Researcher: How does an antibody grip a site where acidic side chains sit among prolines and other nonpolar residues? The target is a MIP18 family-like domain-containing protein, and the binder is an Fv, with each chain numbered sequentially.

Target: MSSLEDNIVKAIQKVYDPEIPVNIYELGLIYDIKIKDDGDVDIDMTLTSPFCPVAGTLPKEVAARVSEVEGVKKANVELVFEPAWSIDLMSDEAKLELNMTDNFSV

Starting design: VH: QVQLVQSGAEVKKPGASVKVSCKAFGYIFTDDSIHWVRQAPGQGLEWVGWIFPLYGISNYAQKFQGRVTMTRDTSISTAYMELSRLRSDDTAVYYCARDLYGEPASAIWGQGTMVTVSS VL: DIQMTQSPSSVSASVGDRVTIACRASESVDTYFNWYQQRPGKAPQLLIYAASNLHSGVPSRFSGSGSGTDFTLTINSLQPEDFATYYCQQSLGPRFTFGGGTKLEIK

Predicted starting complex, target first:
Amino acid sequence: MSSLEDNIVKAIQKVYDPEIPVNIYELGLIYDIKIKDDGDVDIDMTLTSPFCPVAGTLPKEVAARVSEVEGVKKANVELVFEPAWSIDLMSDEAKLELNMTDNFSV
Amino acid sequence: QVQLVQSGAEVKKPGASVKVSCKAFGYIFTDDSIHWVRQAPGQGLEWVGWIFPLYGISNYAQKFQGRVTMTRDTSISTAYMELSRLRSDDTAVYYCARDLYGEPASAIWGQGTMVTVSS
Amino acid sequence: DIQMTQSPSSVSASVGDRVTIACRASESVDTYFNWYQQRPGKAPQLLIYAASNLHSGVPSRFSGSGSGTDFTLTINSLQPEDFATYYCQQSLGPRFTFGGGTKLEIK
Repeated sequence: MSSLEDNIVKAIQKVYDPEIPVNIYELGLIYDIKIKDDGDVDIDMTLTSPFCPVAGTLPKEVAARVSEVEGVKKANVELVFEPAWSIDLMSDEAKLELNMTDNFSV
Repeated sequence: QVQLVQSGAEVKKPGASVKVSCKAFGYIFTDDSIHWVRQAPGQGLEWVGWIFPLYGISNYAQKFQGRVTMTRDTSISTAYMELSRLRSDDTAVYYCARDLYGEPASAIWGQGTMVTVSS
Repeated sequence: DIQMTQSPSSVSASVGDRVTIACRASESVDTYFNWYQQRPGKAPQLLIYAASNLHSGVPSRFSGSGSGTDFTLTINSLQPEDFATYYCQQSLGPRFTFGGGTKLEIK
């Protein structure tokens, strides 16, 4: 992992989900990071909720944070919904820190 | 329109448990996190924890780990906070609060539930 | 957990005054930061979210500023209904923390 990629990941780790207040990288919301030769960065990300109110704001925050990284010319963030996000995509560290009592009531 | 209605006041003895309910009205219960916040008489606000009802994922303040459990029943749009091994310094008003749509900020508050722990 | 230190613990001011309340986080919370007002005998009410955004219905005499560790709530032209206790809160997560509160008394 390049030092530029490390710094991009660190920038993404500053962004927190409003419903599950854990950084979005540990939540597994980042599906892909592509660093292009010209310094453009393409990021595929998803959301934790199929009815998420931040569909227009969270990707913009990610783009802004990544654009601030030295060596990044422009950050482009695309929402993708395949595969659908699930709690299994969270990092092991995030899963251990959070309590997962009752999945759903019937 | 949007509101949170909590269960009534409780008087408990030390060592007992209490379970406070928080019923949501006027919005899709699974869309936003519910926080629990308490306030002892004459004191400031103390954050207890949050639950995200969609997945039942929660986290608690360090001092409550092992004593608090947050659950929900999505079929009746109700969140619960249970606090065990009560002691006199758990006497407080316990609030539930719903986050602002898309922000981790408590915009809608329940009326509060007084829990009194006395010997 | 991130500690939130709020100052002053109380302040007396007159109607029409400008009041400033400070809050410091023990580590950076970026703009994951809120202000609440609590009038006596009432539940808290959200004033400002994400450090500087006024919640719906909050008068424009309230403003918030700051990022990282140092945050300020300002009330311009204090009104009698502003007599209350004010709390800051970091909302970075996964665990949230309130400040100790500032009691605003009207002379």

Modeller: It must cover the nonpolar surface while accommodating those charges. All structures and outcomes here are computed, so they are plausible guesses rather than measurements. Each mutant is compared with the best design so far, the reference.

Researcher: Does heavy Y101T leave binding intact?

Modeller: No, it impairs predicted binding. Heavy Tyr101 in CDR-H3 rests against target Pro53, and the mutant has no reliable pose. Threonine may be too short to replace that contact.

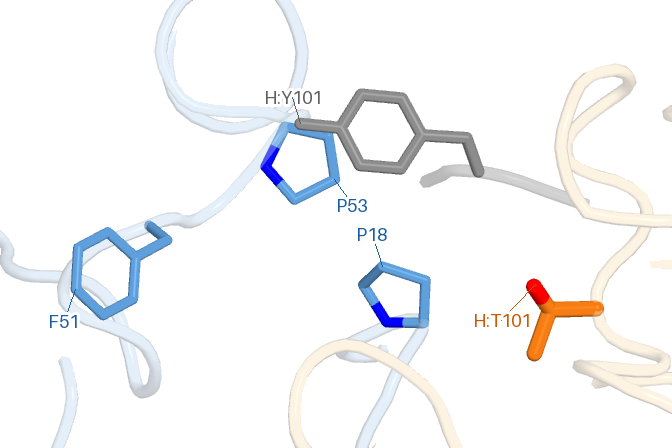
Heavy Y101T laid onto the reference pose, with the old side chain gray, the new one orange, and target Pro18, Phe51 and Pro53 blue. In every panel, a dashed line is a polar contact in that particular model; a bond that most other predictions lack is treated as absent in the text.

Researcher: What's the binding outcome of heavy W50V?

Modeller: A large predicted reduction. Heavy Trp50 in CDR-H2 spans target Ile20, Pro21 and Leu98. The mutant cannot be placed confidently; valine is nonpolar too, but probably too small to cover that patch.

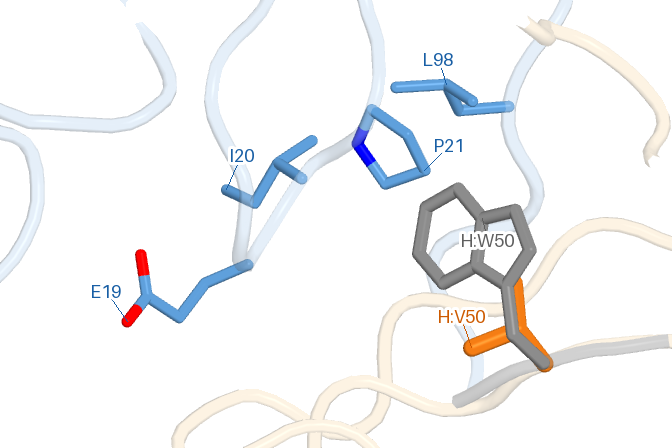
Heavy W50V laid onto the reference pose, beside target Glu19, Ile20, Pro21 and Leu98.

Researcher: Would I regret ordering heavy S58T/light Y32K?

Modeller: Probably; predicted binding gets far worse. Heavy Ser58 hydrogen-bonds through its backbone to target Asn99, while light Tyr32 in CDR-L1 lies against target Tyr16 and bonds to its backbone. The new pose is uncertain, and either replacement could be responsible.

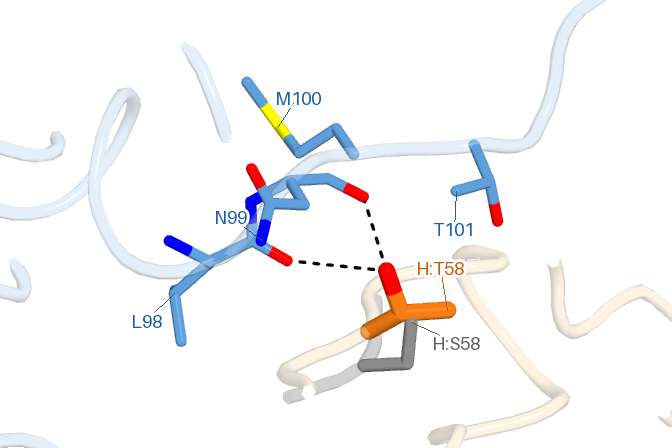
Heavy S58T with target Leu98, Asn99, Met100 and Thr101.

Researcher: Is it correct that heavy D32Y/Y101E outperforms the reference?

Modeller: Yes, it is predicted to bind better and becomes the reference. Heavy Asp32 in CDR-H1 sits near the similarly charged target Glu19, which the new tyrosine only grazes. Heavy Glu101 keeps the contact with target Pro53. Relief of repulsion is a plausible explanation, though neither replacement is isolated.

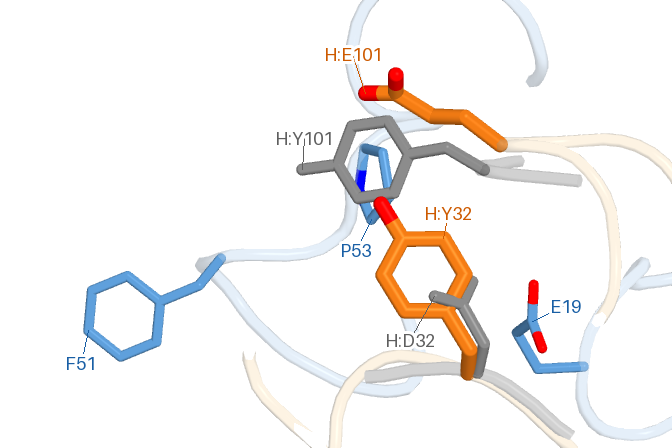
Heavy D32Y/Y101E with target Glu19, Phe51 and Pro53.

Researcher: Does heavy S58T alone make a better or a worse binder?

Modeller: A far worse one, by prediction. Heavy Ser58 in CDR-H2 pairs backbone to backbone with target Asn99, and with threonine no dependable pose emerges. That backbone contact doesn't explain why one added methyl group costs so much.

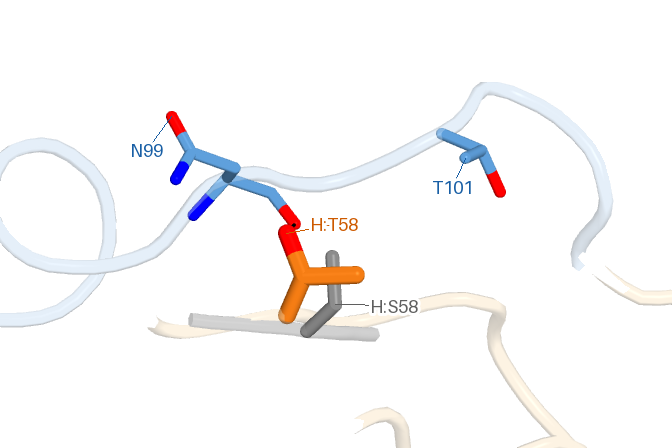
Heavy S58T with target Asn99 and Thr101.

Researcher: Does binding survive heavy E101T/light L92P intact?

Modeller: No, it is predicted to weaken. Heavy residue 101 moves from target Pro53 to Pro18, while light residue 92 stays against target Tyr16. Heavy Pro104 loses target Pro18, and heavy Tyr55 takes over target Ile20 from heavy Trp50. This rearranged packing may fit less well.

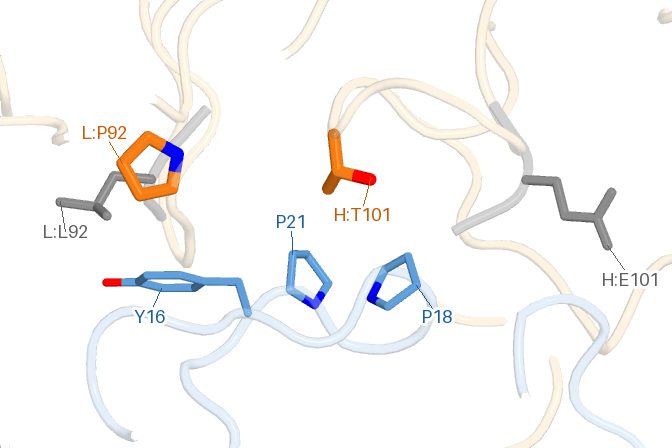
Heavy E101T/light L92P with target Tyr16, Pro18 and Pro21, the old binder laid onto the new pose.

Researcher: What's the outcome of heavy S58T/light R95H?

Modeller: A large drop in predicted binding. The reference has heavy Ser58's backbone bond and a salt bridge from light Arg95 in CDR-L3 to target Glu97; the mutant has no trustworthy pose. Heavy S58T is very damaging alone, so the histidine's share is unclear.

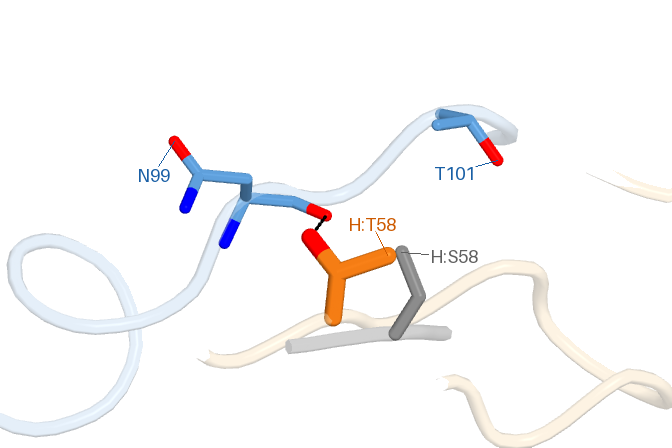
Heavy S58T beside target Asn99 and Thr101.

Researcher: Is light Y32V something I'd regret ordering?

Modeller: Probably; modelled binding gets far worse. Light Tyr32 both covers target Tyr16 and hydrogen-bonds to its backbone. Valine has neither ring nor hydroxyl, which may be why the mutant's placement is uncertain.

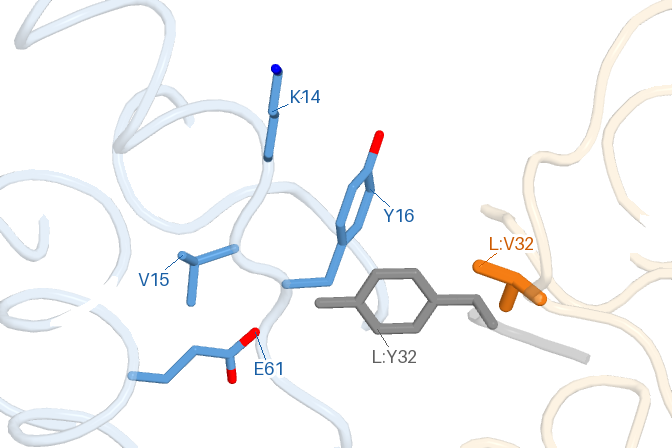
Light Y32V with target Lys14, Val15, Tyr16 and Glu61.

Researcher: Is it fair to say heavy S58G/E103V outperforms the reference?

Modeller: No, it is predicted to underperform. Heavy Gly58 keeps the backbone bond to target Asn99, and heavy residue 103 only brushes target Pro18 either way. However, heavy Ile57 and Asn59 lose target Leu98, with the isoleucine gaining target Ile20. Glycine might loosen CDR-H2, but the valine could also contribute.

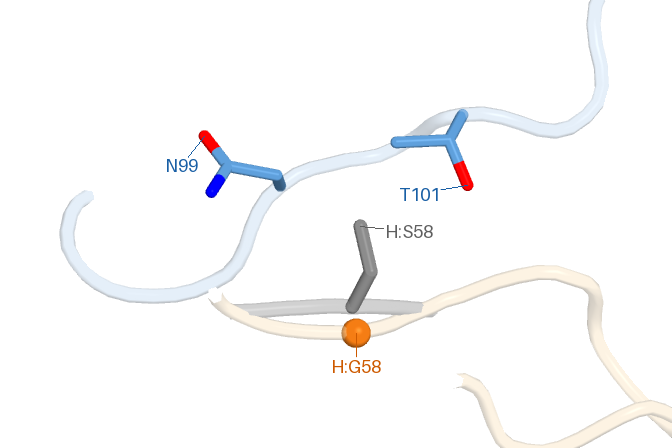
Heavy S58G with target Asn99 and Thr101.

Researcher: Does heavy N59G/L100F make the binder better or worse?

Modeller: Better in the prediction, so both replacements enter the reference. Heavy Asn59 bonds to the backbone of target Glu97 and touches target Leu98, whereas glycine merely skims target Asn99. Heavy Leu100 grazes target Glu19, and phenylalanine makes no steady contact. Target Pro53 passes from heavy Glu101 to heavy Tyr32. These contacts don't explain the gain.

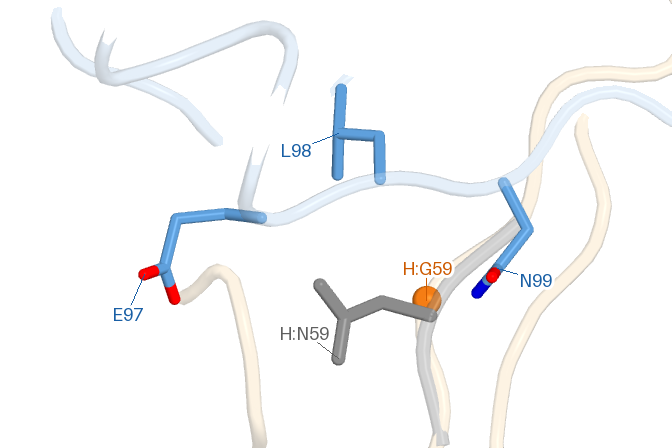
Heavy N59G with target Glu97, Leu98 and Asn99.

Researcher: Does heavy S33N leave binding intact?

Modeller: No, it severely impairs predicted binding. Heavy Ser33 in CDR-H1 nestles against target Glu19, each hydrogen-bonding to the other's backbone. Asparagine loses the bond from its own backbone, and new CDR-H2 contacts with target Val106 and Asn99 don't compensate. Its extra bulk may displace the glutamate.

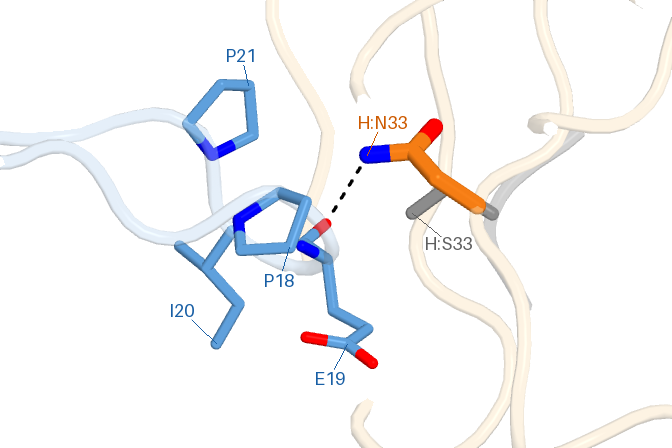
Heavy S33N with target Pro18, Glu19, Ile20 and Pro21.

Researcher: What happens to binding with light L92I/G93H?

Modeller: A large predicted reduction. In CDR-L3, isoleucine keeps leucine's contact with target Tyr16. Light Gly93 grazes target Tyr16 and Pro21, while histidine grazes target Pro21 and Glu97. Such small changes don't explain the loss, though the loop may need glycine's flexibility.

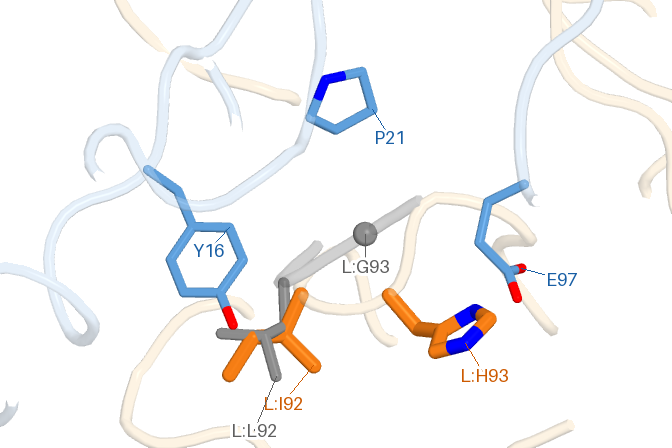
Light L92I/G93H with target Tyr16, Pro21 and Glu97.

Researcher: Would I regret ordering heavy D31H/F52D?

Modeller: Probably; binding is expected to get far worse. Heavy Asp31 only skirts target Glu19, Phe51 and Pro53, but heavy Phe52 presses against target Glu19 and Ile20. No convincing pose remains. Trading that ring for a carboxylate beside a glutamate looks costly, although its effect isn't isolated.

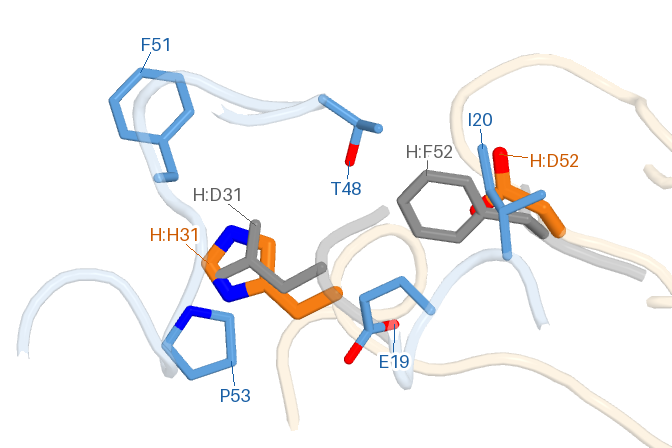
Heavy D31H/F52D with target Glu19, Ile20, Thr48, Phe51 and Pro53.

Researcher: Is it correct that heavy D99N/light L92N outperforms the reference?

Modeller: No, predicted performance is on par, and the reference stays. Heavy Asp99 in CDR-H3 puts negative charge near target Glu19; asparagine instead hydrogen-bonds to that glutamate and to the backbone of target Pro18. Light Asn92 still meets target Tyr16, but with a more polar side chain. The effects may cancel.

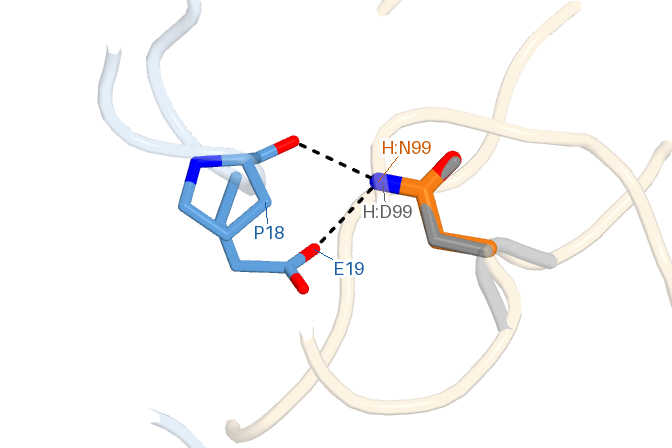
Heavy D99N with target Pro18 and Glu19.

Researcher: Does heavy D99N alone give a better or a worse binder?

Modeller: A better one by prediction, and it becomes the reference. The same two hydrogen bonds replace the like-charge pairing, plausibly because an amide can donate where a carboxylate cannot. The comparison suggests that light L92N offsets this gain, and that target Tyr16 prefers leucine as its neighbour.

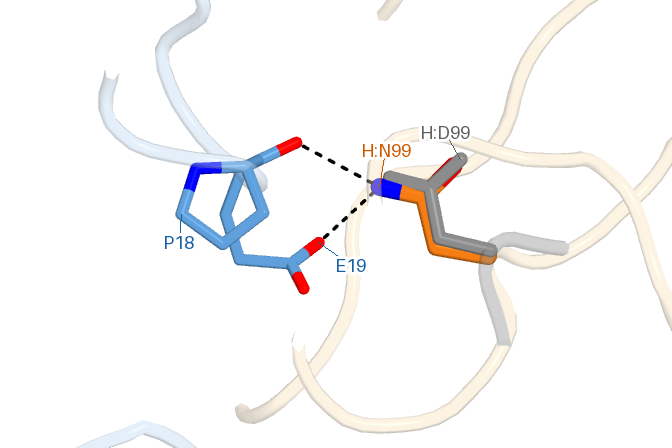
Heavy D99N beside target Pro18 and Glu19.

Researcher: On this reference, does heavy S58T/light R95H leave binding intact?

Modeller: No, computed binding weakens. Here heavy Ser58 only brushes target Leu98 and Thr101, while threonine hydrogen-bonds to target Asn99. But light residue 95 loses its faint contact with target Glu97, and heavy Tyr55 stops packing against target Thr48. Added hydrogen bonds evidently don't guarantee a better prediction.

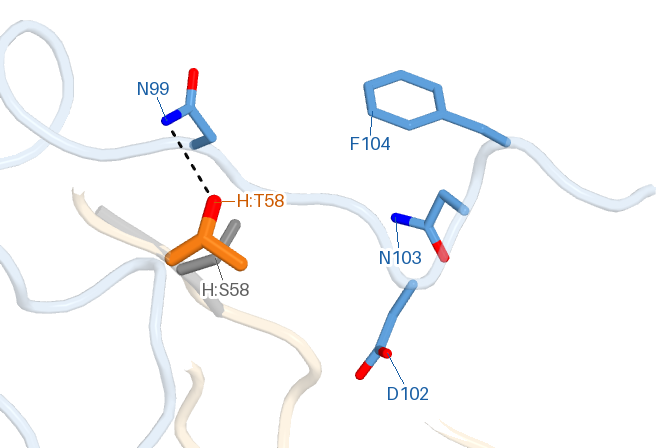
Heavy S58T with target Asn99, Asp102, Asn103 and Phe104.

Researcher: What's the binding outcome of heavy S58P/light L92P?

Modeller: A large predicted reduction. Heavy Pro58 reaches target Asn103 and light Pro92 retains target Tyr16, but packing is lost between heavy Tyr55 and target Thr48, and between heavy Ile57 and target Leu98. Proline restricts the backbone and could distort either loop.

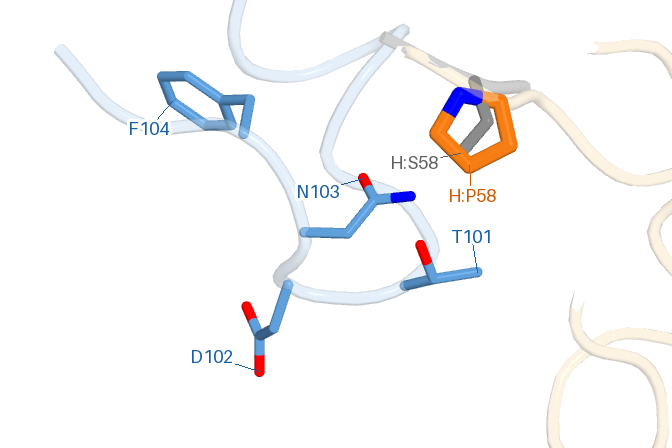
Heavy S58P with target Thr101, Asp102, Asn103 and Phe104.

Researcher: Which design ranks best overall?

Modeller: Heavy D32Y/N59G/D99N/L100F/Y101E with the starting light chain. It is predicted to bind far better than the start, with a confidently modelled interface.

Final design: VH: QVQLVQSGAEVKKPGASVKVSCKAFGYIFTDYSIHWVRQAPGQGLEWVGWIFPLYGISGYAQKFQGRVTMTRDTSISTAYMELSRLRSDDTAVYYCARNFEGEPASAIWGQGTMVTVSS VL: DIQMTQSPSSVSASVGDRVTIACRASESVDTYFNWYQQRPGKAPQLLIYAASNLHSGVPSRFSGSGSGTDFTLTINSLQPEDFATYYCQQSLGPRFTFGGGTKLEIK

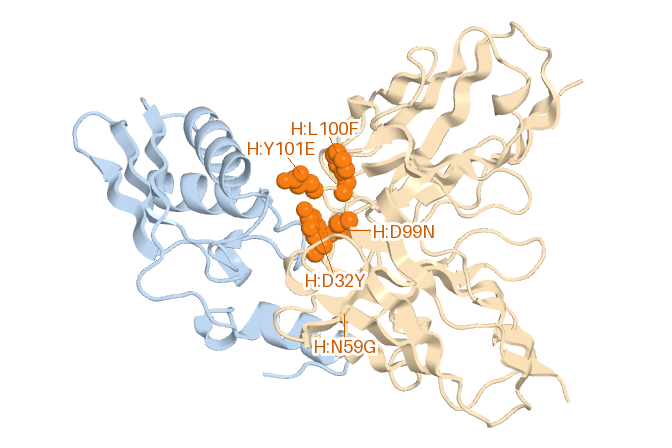
The final complex, with the target pale blue, the binder pale orange and side chains that differ from the start as orange spheres.

Researcher: What does this target want from a binder?

Modeller: Around target Glu19, the predictions favor neutral hydrogen-bonding partners: a small serine at heavy 33 and asparagine at heavy 99. They favor broad rings over the nonpolar patch, with heavy Trp50 on target Ile20, Pro21 and Leu98, and probably heavy Phe52 alongside. Target Tyr16 is best served by light Tyr32 and Leu92, while heavy Tyr32 and Glu101 cover target Pro53.

Heavy Tyr55, Ile57 and Pro104 and light Pro94 and Phe96 add packing, and light Asp30 forms a salt bridge with target Arg65, though no mutant tests them.

The predictions argue against acids close to target Glu19, against shrinking heavy Trp50 or light Tyr32, and against threonine at heavy 58 or 101. Proline at heavy 58 or light 92 and replacing light Gly93 also look unfavorable, though that evidence comes only from paired replacements.